Interviewer: A loop tryptophan offers its broad ring at this site on the target, an archaeal pyridoxamine 5'-phosphate oxidase N-terminal domain-containing protein.

The target reads: MKIVHASPGFGSKLTEEQAIDFLSNSKLNLLLGTIDDKGEPNVHPVWYLYDNGKLYVETSKTAKKAANIKIRNSIYFCIDDEKMPYKGVRGKGIAKISDDVNANIPIAEKIMIKYTGNLENEVAKFLMDGVKKGLSVILEITPKYLATWDHSTGFTEP

The starting 77-residue minibinder reads: MEDLSEEEIARRIRAASPESRERAASLLEAMRKASPSQLAKLLSDTDVSDPKDEVAQVEIVGGALFASGLYGLLPRV

A model of the two together, with the target as the first chain:
Amino acid sequence: MKIVHASPGFGSKLTEEQAIDFLSNSKLNLLLGTIDDKGEPNVHPVWYLYDNGKLYVETSKTAKKAANIKIRNSIYFCIDDEKMPYKGVRGKGIAKISDDVNANIPIAEKIMIKYTGNLENEVAKFLMDGVKKGLSVILEITPKYLATWDHSTGFTEP
Amino acid sequence: MEDLSEEEIARRIRAASPESRERAASLLEAMRKASPSQLAKLLSDTDVSDPKDEVAQVEIVGGALFASGLYGLLPRV
């Protein structure tokens, strides 16, 4: 995975291990940039899973974000920890839509466990019902690179 | 999301299939039980590409019922 410094001159970039750790453990929203049918940008806050170099998002098949990606699969992503010291990951990617229910279920289960804690609560039950019935899709995002920042090294001296 | 009158919400519920009514009731219960961040996720699906789509109508009606407090228009699950 190509990792670059998003803000050269202050702080540091994340190492590959730090980027994997941040993406794997963050329960922040991913801000997903898509391009609509008028060619205009849209930004959607979403839940995500990072696994084996890819980002996964569950969404209703009728959602605007899914419709936009069917037209243009170029996307932008940003996960921004606004608690000081600031850190985050952003970049360009290519989205692919999966409507394969059997492949989607285990991915969606991991997302629901990550953001709701278990599969037994009403939120997870509702969302998983949609996935199991084919009413939701999984967006598989392949990052082209990770532009990262970590401002903690700008405030702490060795 | 449109501002829907109680009468319009009721009309859409009566026109919906039994499966769509059950899903709308489940969505409403999920929204009532959700944390603020989970509610934001559920509400994000009400931003639909085609509001005439039956699946999209479940999202629209569920969101409208939650926002208006008209929980009694759906059968309990």

What are we judging by?

Designer: Every structure and outcome here is computed, and none is confirmed by experiment. Each design makes substitutions in the binder and is compared with its parent, the best design so far. Only improvements carry forward.

Interviewer: Suppose E to A at position 29 and K to H at position 41 are present. E29 touches target E122, while K41 lies against target W47 and L127 and bonds to E58. Is this a poorer binder?

Designer: No, it is predicted to be about as good. A29 only grazes E122, and H41 keeps just W47, so the salt bridge to E58 seems dispensable.

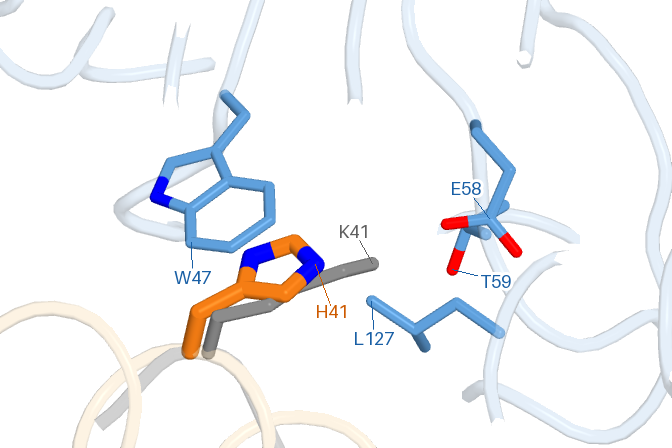
K to H at position 41, with the old side chain gray, the new one orange, and target W47, E58 and L127 blue. Each close-up shows one of several predicted models, with close polar atoms joined by dashes; the discussion ignores those that don't recur across predictions.

Interviewer: Binder A34, in a loop, grazes target V123. With A to M at position 34 and K to Q at position 41, does the binder lose grip?

Designer: Yes, its predicted grip loosens greatly. No reliable bound arrangement emerges, so contacts cannot tell us which substitution is responsible.

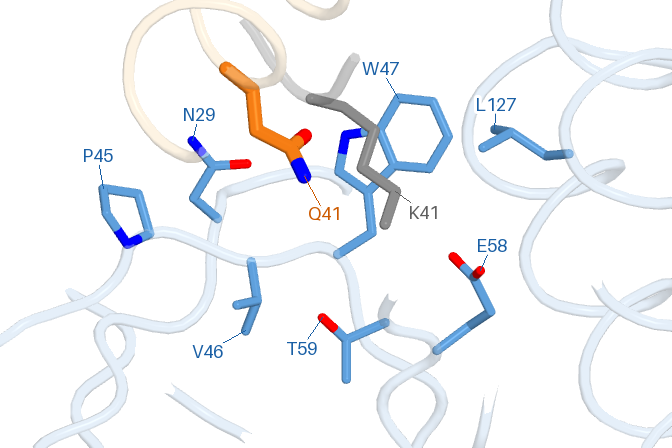
K to Q at position 41, overlaid on the earlier pose near target W47 and E58.

Interviewer: Is the binder improved by R to W at position 23 and S to D at position 44? R23 touches target F126 and L135 and pairs with D129; S44 skims target K65.

Designer: It appears not; predicted binding worsens. W23 meets target F126, G130 and L135, and D44 pairs with K65. Losing the D129 salt bridge and some packing on target V123 may outweigh the gains.

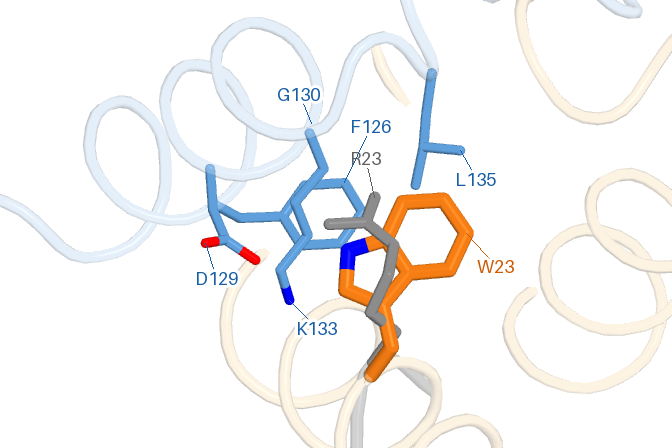
R to W at position 23, beside target F126, D129 and L135.

Interviewer: What is your verdict on K to E at position 41 and L to K at position 42: help, hindrance or neither? L42 rests against target V123, F126 and L127.

Designer: A large predicted hindrance, with no dependable placement. Plausibly, glutamate repels target E58 while lysine brings charge into a greasy patch.

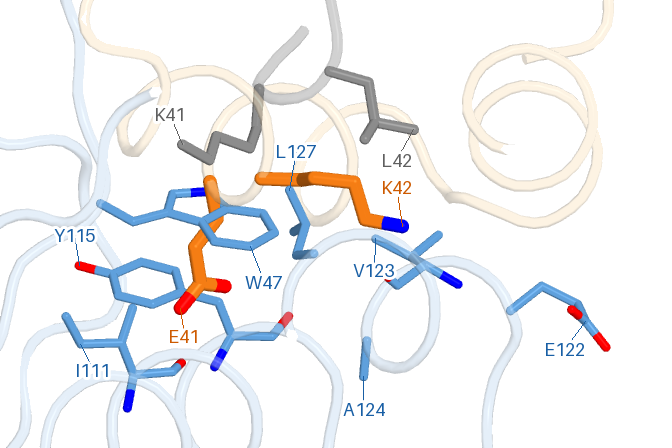
K to E at position 41 and L to K at position 42, overlaid on the earlier pose near target W47, V123 and L127.

Interviewer: Suppose we have L to V at position 27, where leucine touches target F126, and A to L at position 34. Is this a poorer binder?

Designer: Yes, far poorer in the prediction, which leaves the complex uncertain. Valine may fall short of F126, or leucine may crowd the binder's loop.

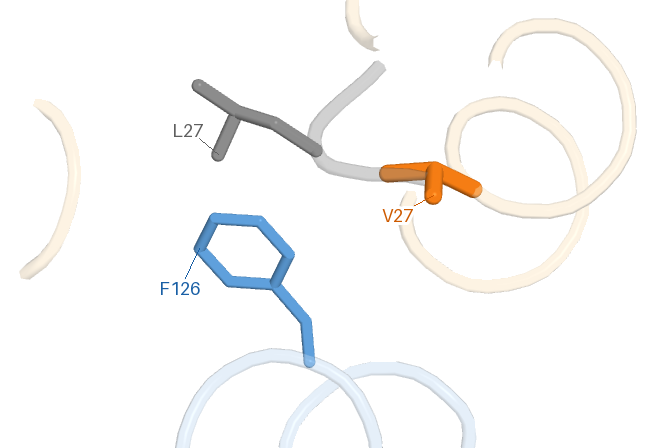
L to V at position 27, overlaid on the earlier pose near target F126.

Interviewer: Binder D47 touches target K64 and bonds to its backbone. With K to L at position 41 and D to I at position 47, does the grip loosen?

Designer: No, the modelled grip stays about the same. L41 covers target V46, W47 and L127, perhaps compensating for the lost E58 bonds. I47 keeps the backbone bond, which needs no particular side chain.

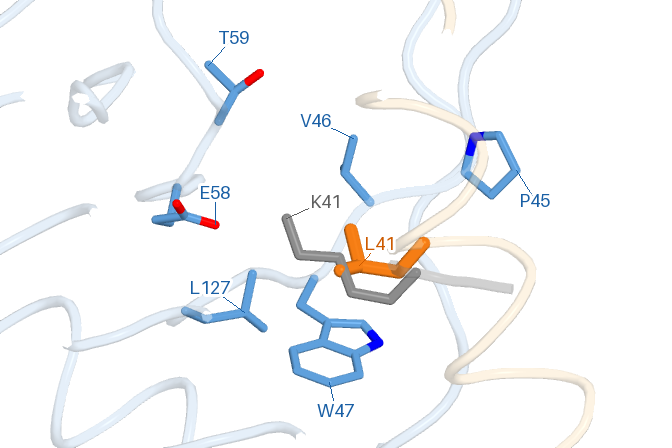
K to L at position 41, beside target V46, W47 and L127.

Interviewer: Is the binder improved by L to P at position 27 and A to I at position 34, next to target F126 and V123 respectively?

Designer: It appears not; predicted binding worsens sharply, with no convincing docking. Proline may break the binder's second helix, and bulk at 34 is again suspect.

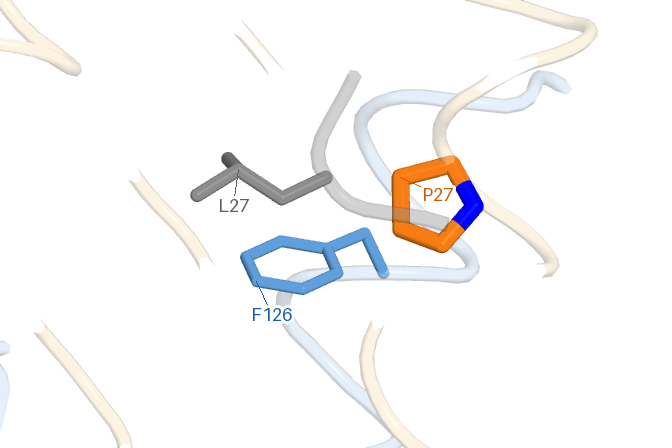
L to P at position 27, overlaid on the earlier pose near target F126.

Interviewer: Help, hindrance or neither: L to D at position 27 and K to I at position 41, replacing partners of target F126 and W47?

Designer: A large predicted hindrance, and the binder's placement is unresolved. Aspartate probably suits the F126 ring poorly, though branched isoleucine could also fit badly.

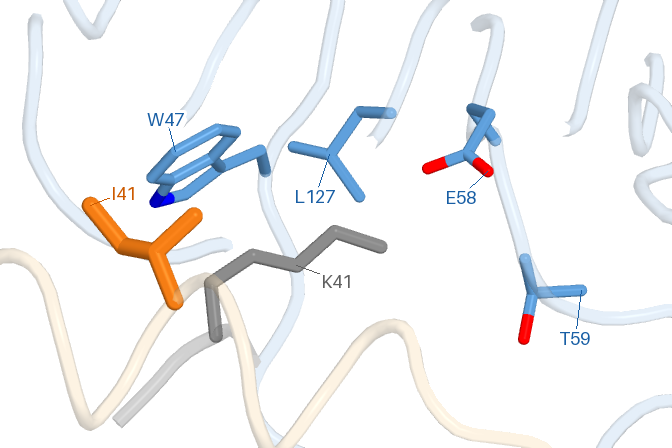
K to I at position 41, overlaid on the earlier pose near target W47 and L127.

Interviewer: Suppose K to H at position 41 comes with S to A at position 49. S49 bonds to the backbone of target T62 through both backbone and side chain. Is the binder poorer?

Designer: No, it is expected to be about as good. H41 touches W47 and A49 retains the backbone bond, suggesting the serine hydroxyl adds little.

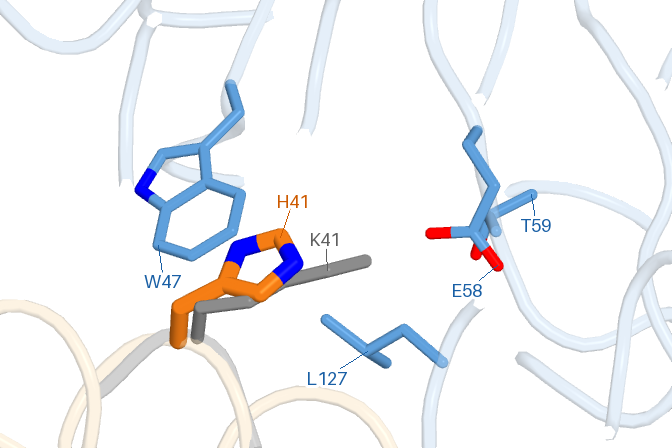
K to H at position 41, beside target W47, E58 and L127.

Interviewer: With V to Y at position 55 and G to A at position 62, does the binder lose grip? V55 touches target T62 and L135, while binder G62 has no steady partner.

Designer: No, its predicted grip tightens, and both substitutions carry forward. Y55 lies against L135, and A62 still has no steady target contact. The contacts don't explain the gain, though alanine may steady the fourth helix.

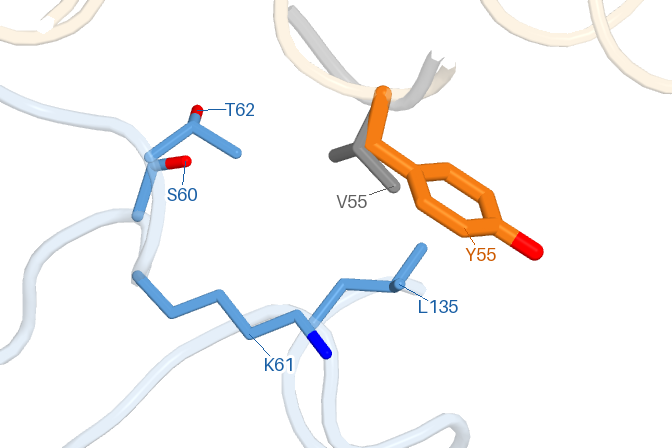
V to Y at position 55, beside target T62 and L135.

Interviewer: Is that binder improved by A to M at position 34, near target V123, and K to F at position 41, on target W47?

Designer: It appears not; computed binding is far worse, without a trustworthy complex. Every enlargement at 34 accompanies such a collapse, suggesting limited room, but none is tested alone.

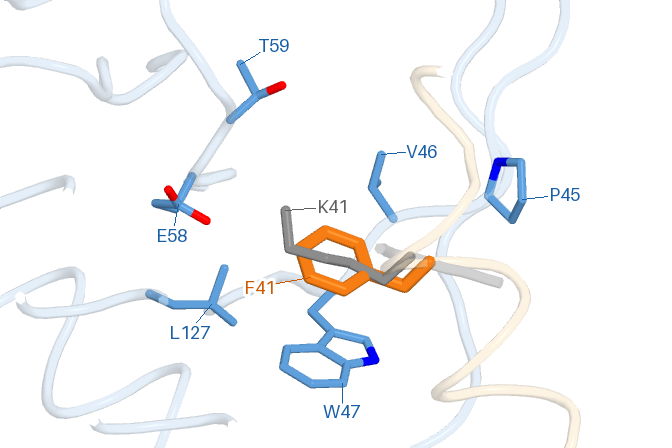
K to F at position 41, overlaid on the earlier pose near target W47 and E58.

Interviewer: Your verdict on K to H at position 41 with D to E at position 45? D45 contacts target T59, S60 and K65, close to the like charge of E58.

Designer: A predicted help, making this the best design so far. H41 touches W47, while E45 keeps the T59 and K65 bonds and reaches the S60 backbone. Since H41 appears in earlier ties, glutamate's extra length may matter, although the pair could act together.

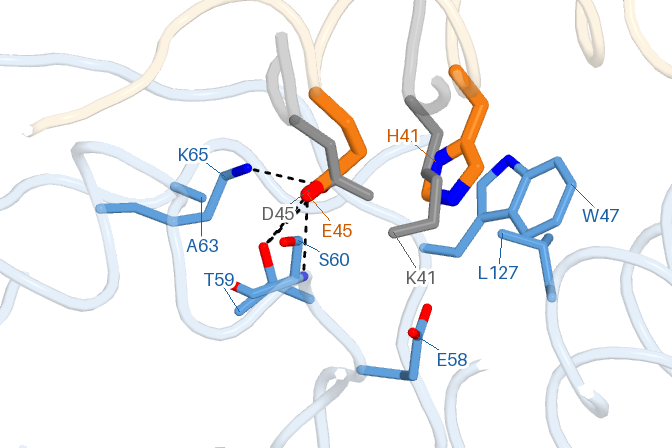
D to E at position 45 and K to H at position 41, beside target W47, T59, S60 and K65.

Interviewer: Suppose we have T to A at position 46 and V to D at position 48. T46 has no steady target contact, and V48 brushes target T62, A63 and K64. Is the binder poorer?

Designer: Yes, it is predicted to be poorer. D48 bonds to target H44, K64 and K65, but binder D47 and E45 lose their bonds to the target backbone. The new bonds may come at the expense of established ones.

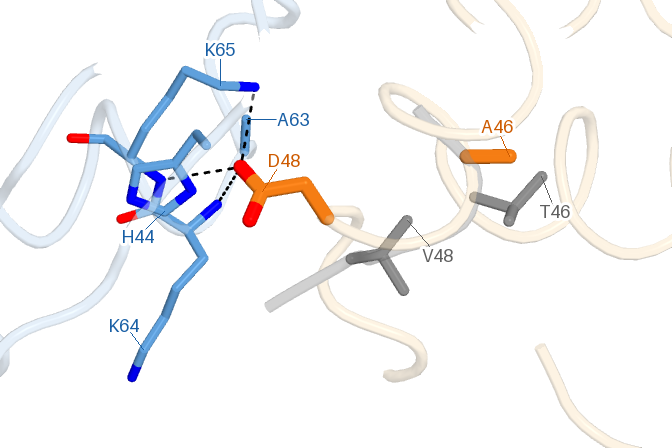
V to D at position 48 and T to A at position 46 near target H44, K64 and K65, with the old binder overlaid on the new pose.

Interviewer: Does the grip loosen if V to D at position 48 comes instead with L to A at position 65, where leucine has no steady target partner?

Designer: Yes, the modelled grip loosens. D48 again pairs with target K65, while binder D47 and S49 lose their backbone bonds, suggesting a shifted loop. A65 gains no contact and might weaken the binder's own packing.

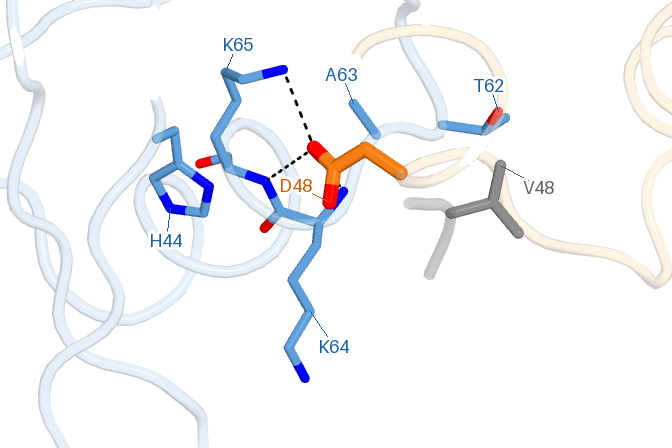
V to D at position 48, beside target T62, K64 and K65.

Interviewer: Is the binder improved by V to D at position 48 with E to L at position 59? E59 only skims target S60.

Designer: It appears not; predicted binding worsens greatly. L59 reaches target F126, but D48 merely rests on K64, and binder E45 loses its bonds to T59 and K65. Disturbing that polar network is a likely cost.

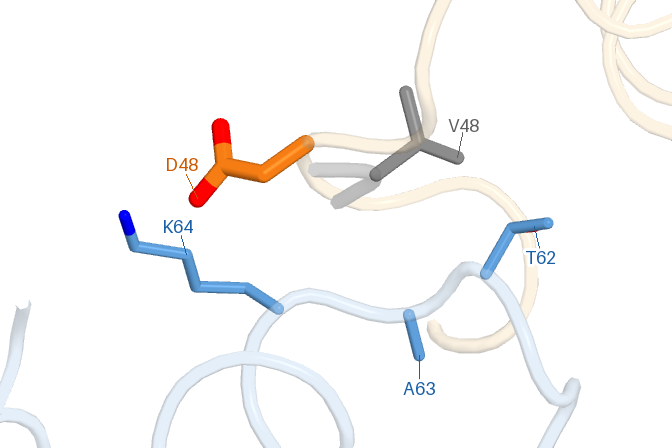
V to D at position 48, beside target T62, A63 and K64.

Interviewer: Help, hindrance or neither: S to A at position 49 and A to G at position 56? Both old residues contact target T62.

Designer: A predicted hindrance. A49 keeps its backbone bond, but G56 hardly reaches T62. Since A49 is tolerated in an earlier pairing, I suspect glycine, which removes a methyl group and makes helices floppier.

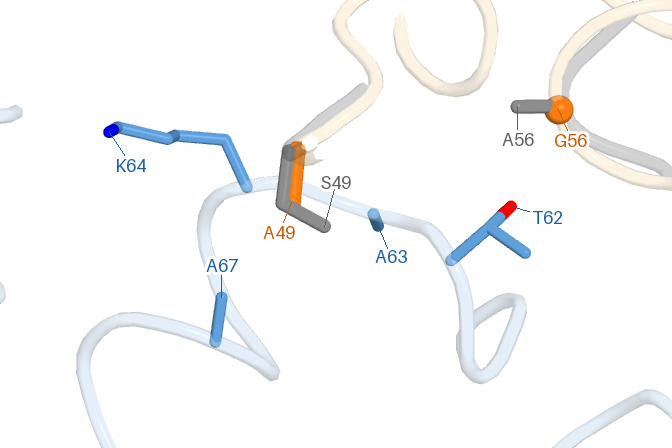
S to A at position 49 and A to G at position 56, beside target T62 and A63.

Interviewer: Suppose V to D at position 48 accompanies F to V at position 66, where phenylalanine makes no steady target contact. Is the binder poorer?

Designer: Yes, poorer by prediction. V66 gains no partner, and D48 engages target K64 and K65 as binder D47 and S49 lose backbone bonds. Aspartate is the common suspect, though it never appears alone.

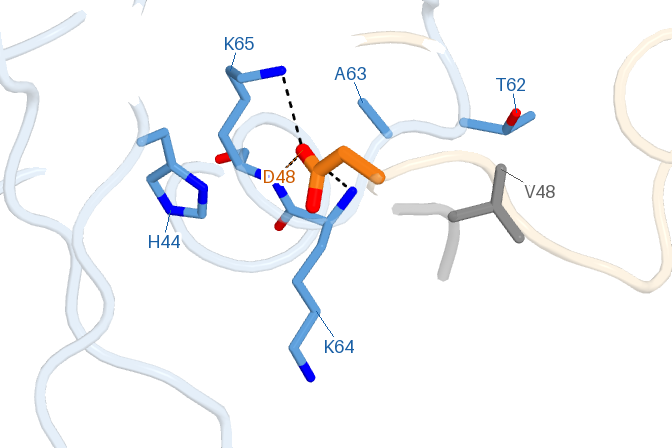
V to D at position 48, beside target A63, K64 and K65.

Interviewer: With S to T at position 26 and A to E at position 56, does the binder lose grip? S26 touches target F126, and A56 touches target T62.

Designer: Yes, its computed grip loosens greatly. T26 still meets F126, but E56 loses T62. A long, charged side chain probably fits poorly where alanine sits snugly, though threonine may contribute.

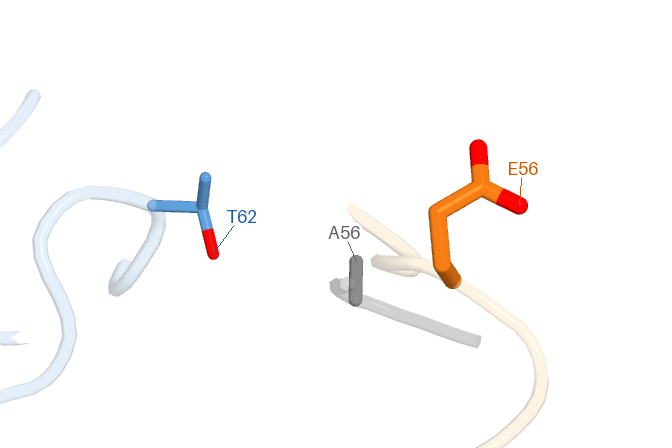
A to E at position 56, beside target T62.

Interviewer: Is the binder improved by H to Y at position 41 and E to F at position 59? H41 touches only target W47, and E59 grazes target S60.

Designer: It appears so; predicted binding improves, and both are kept. Y41 lies against target V46, W47 and L127 and hydrogen-bonds to the side chain and backbone of E58. F59 spans target S60 and F126. Tyrosine seems to combine leucine's packing with lysine's polar reach, but either new ring could supply the gain.

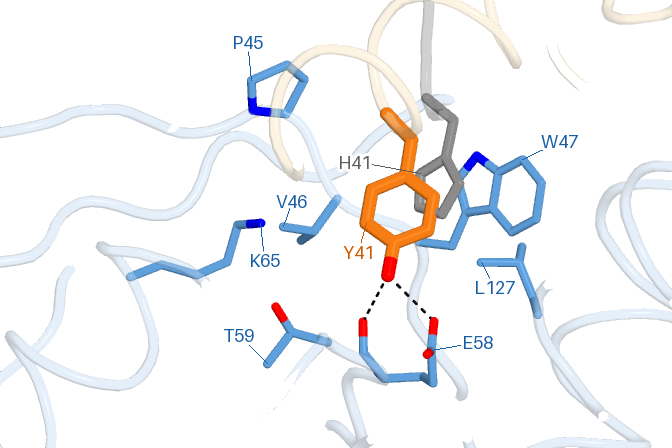
H to Y at position 41, beside target V46, W47, E58 and L127.

Interviewer: Which design comes out best overall?

Designer: This one, predicted to bind far better than the start. It carries Y41, E45, Y55, F59 and A62.

Its sequence is: MEDLSEEEIARRIRAASPESRERAASLLEAMRKASPSQLAYLLSETDVSDPKDEYAQVFIVAGALFASGLYGLLPRV

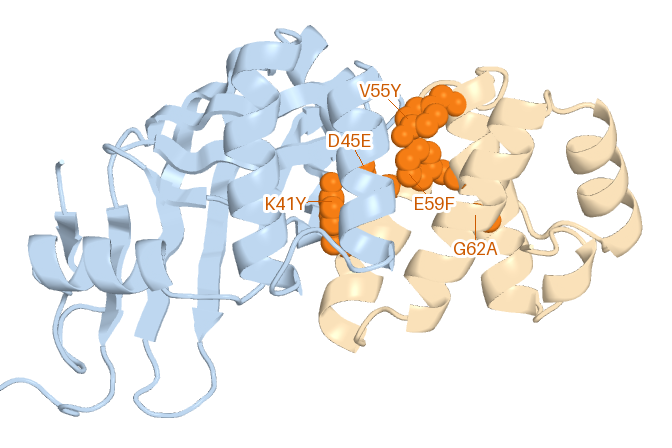
The final complex, with the target pale blue, the binder pale orange and side chains that differ from the start as orange spheres.

Interviewer: So what does this target want from a binder?

Designer: The predictions favor hydrophobic packing bordered by well-placed hydrogen bonds. At binder position 41, they favor tyrosine, which covers target W47 and reaches E58. Leucines at 27 and 42 and phenylalanine at 59 serve the target's V123, F126 and L127 patch, while tyrosine at 55 meets L135 and a small alanine at 56 fits against T62.

Among the polar contacts, they favor glutamate at 45 for target T59, S60 and K65, arginine at 23 for target D129, and a loop whose backbone at 47 and 49 pairs with target K64 and T62.

They disfavor designs with bulk at 34, charge at 27 or 42, valine or proline at 27, aspartate at 48, or glycine or glutamate at 56. Because the substitutions come in pairs, each preference is an inference.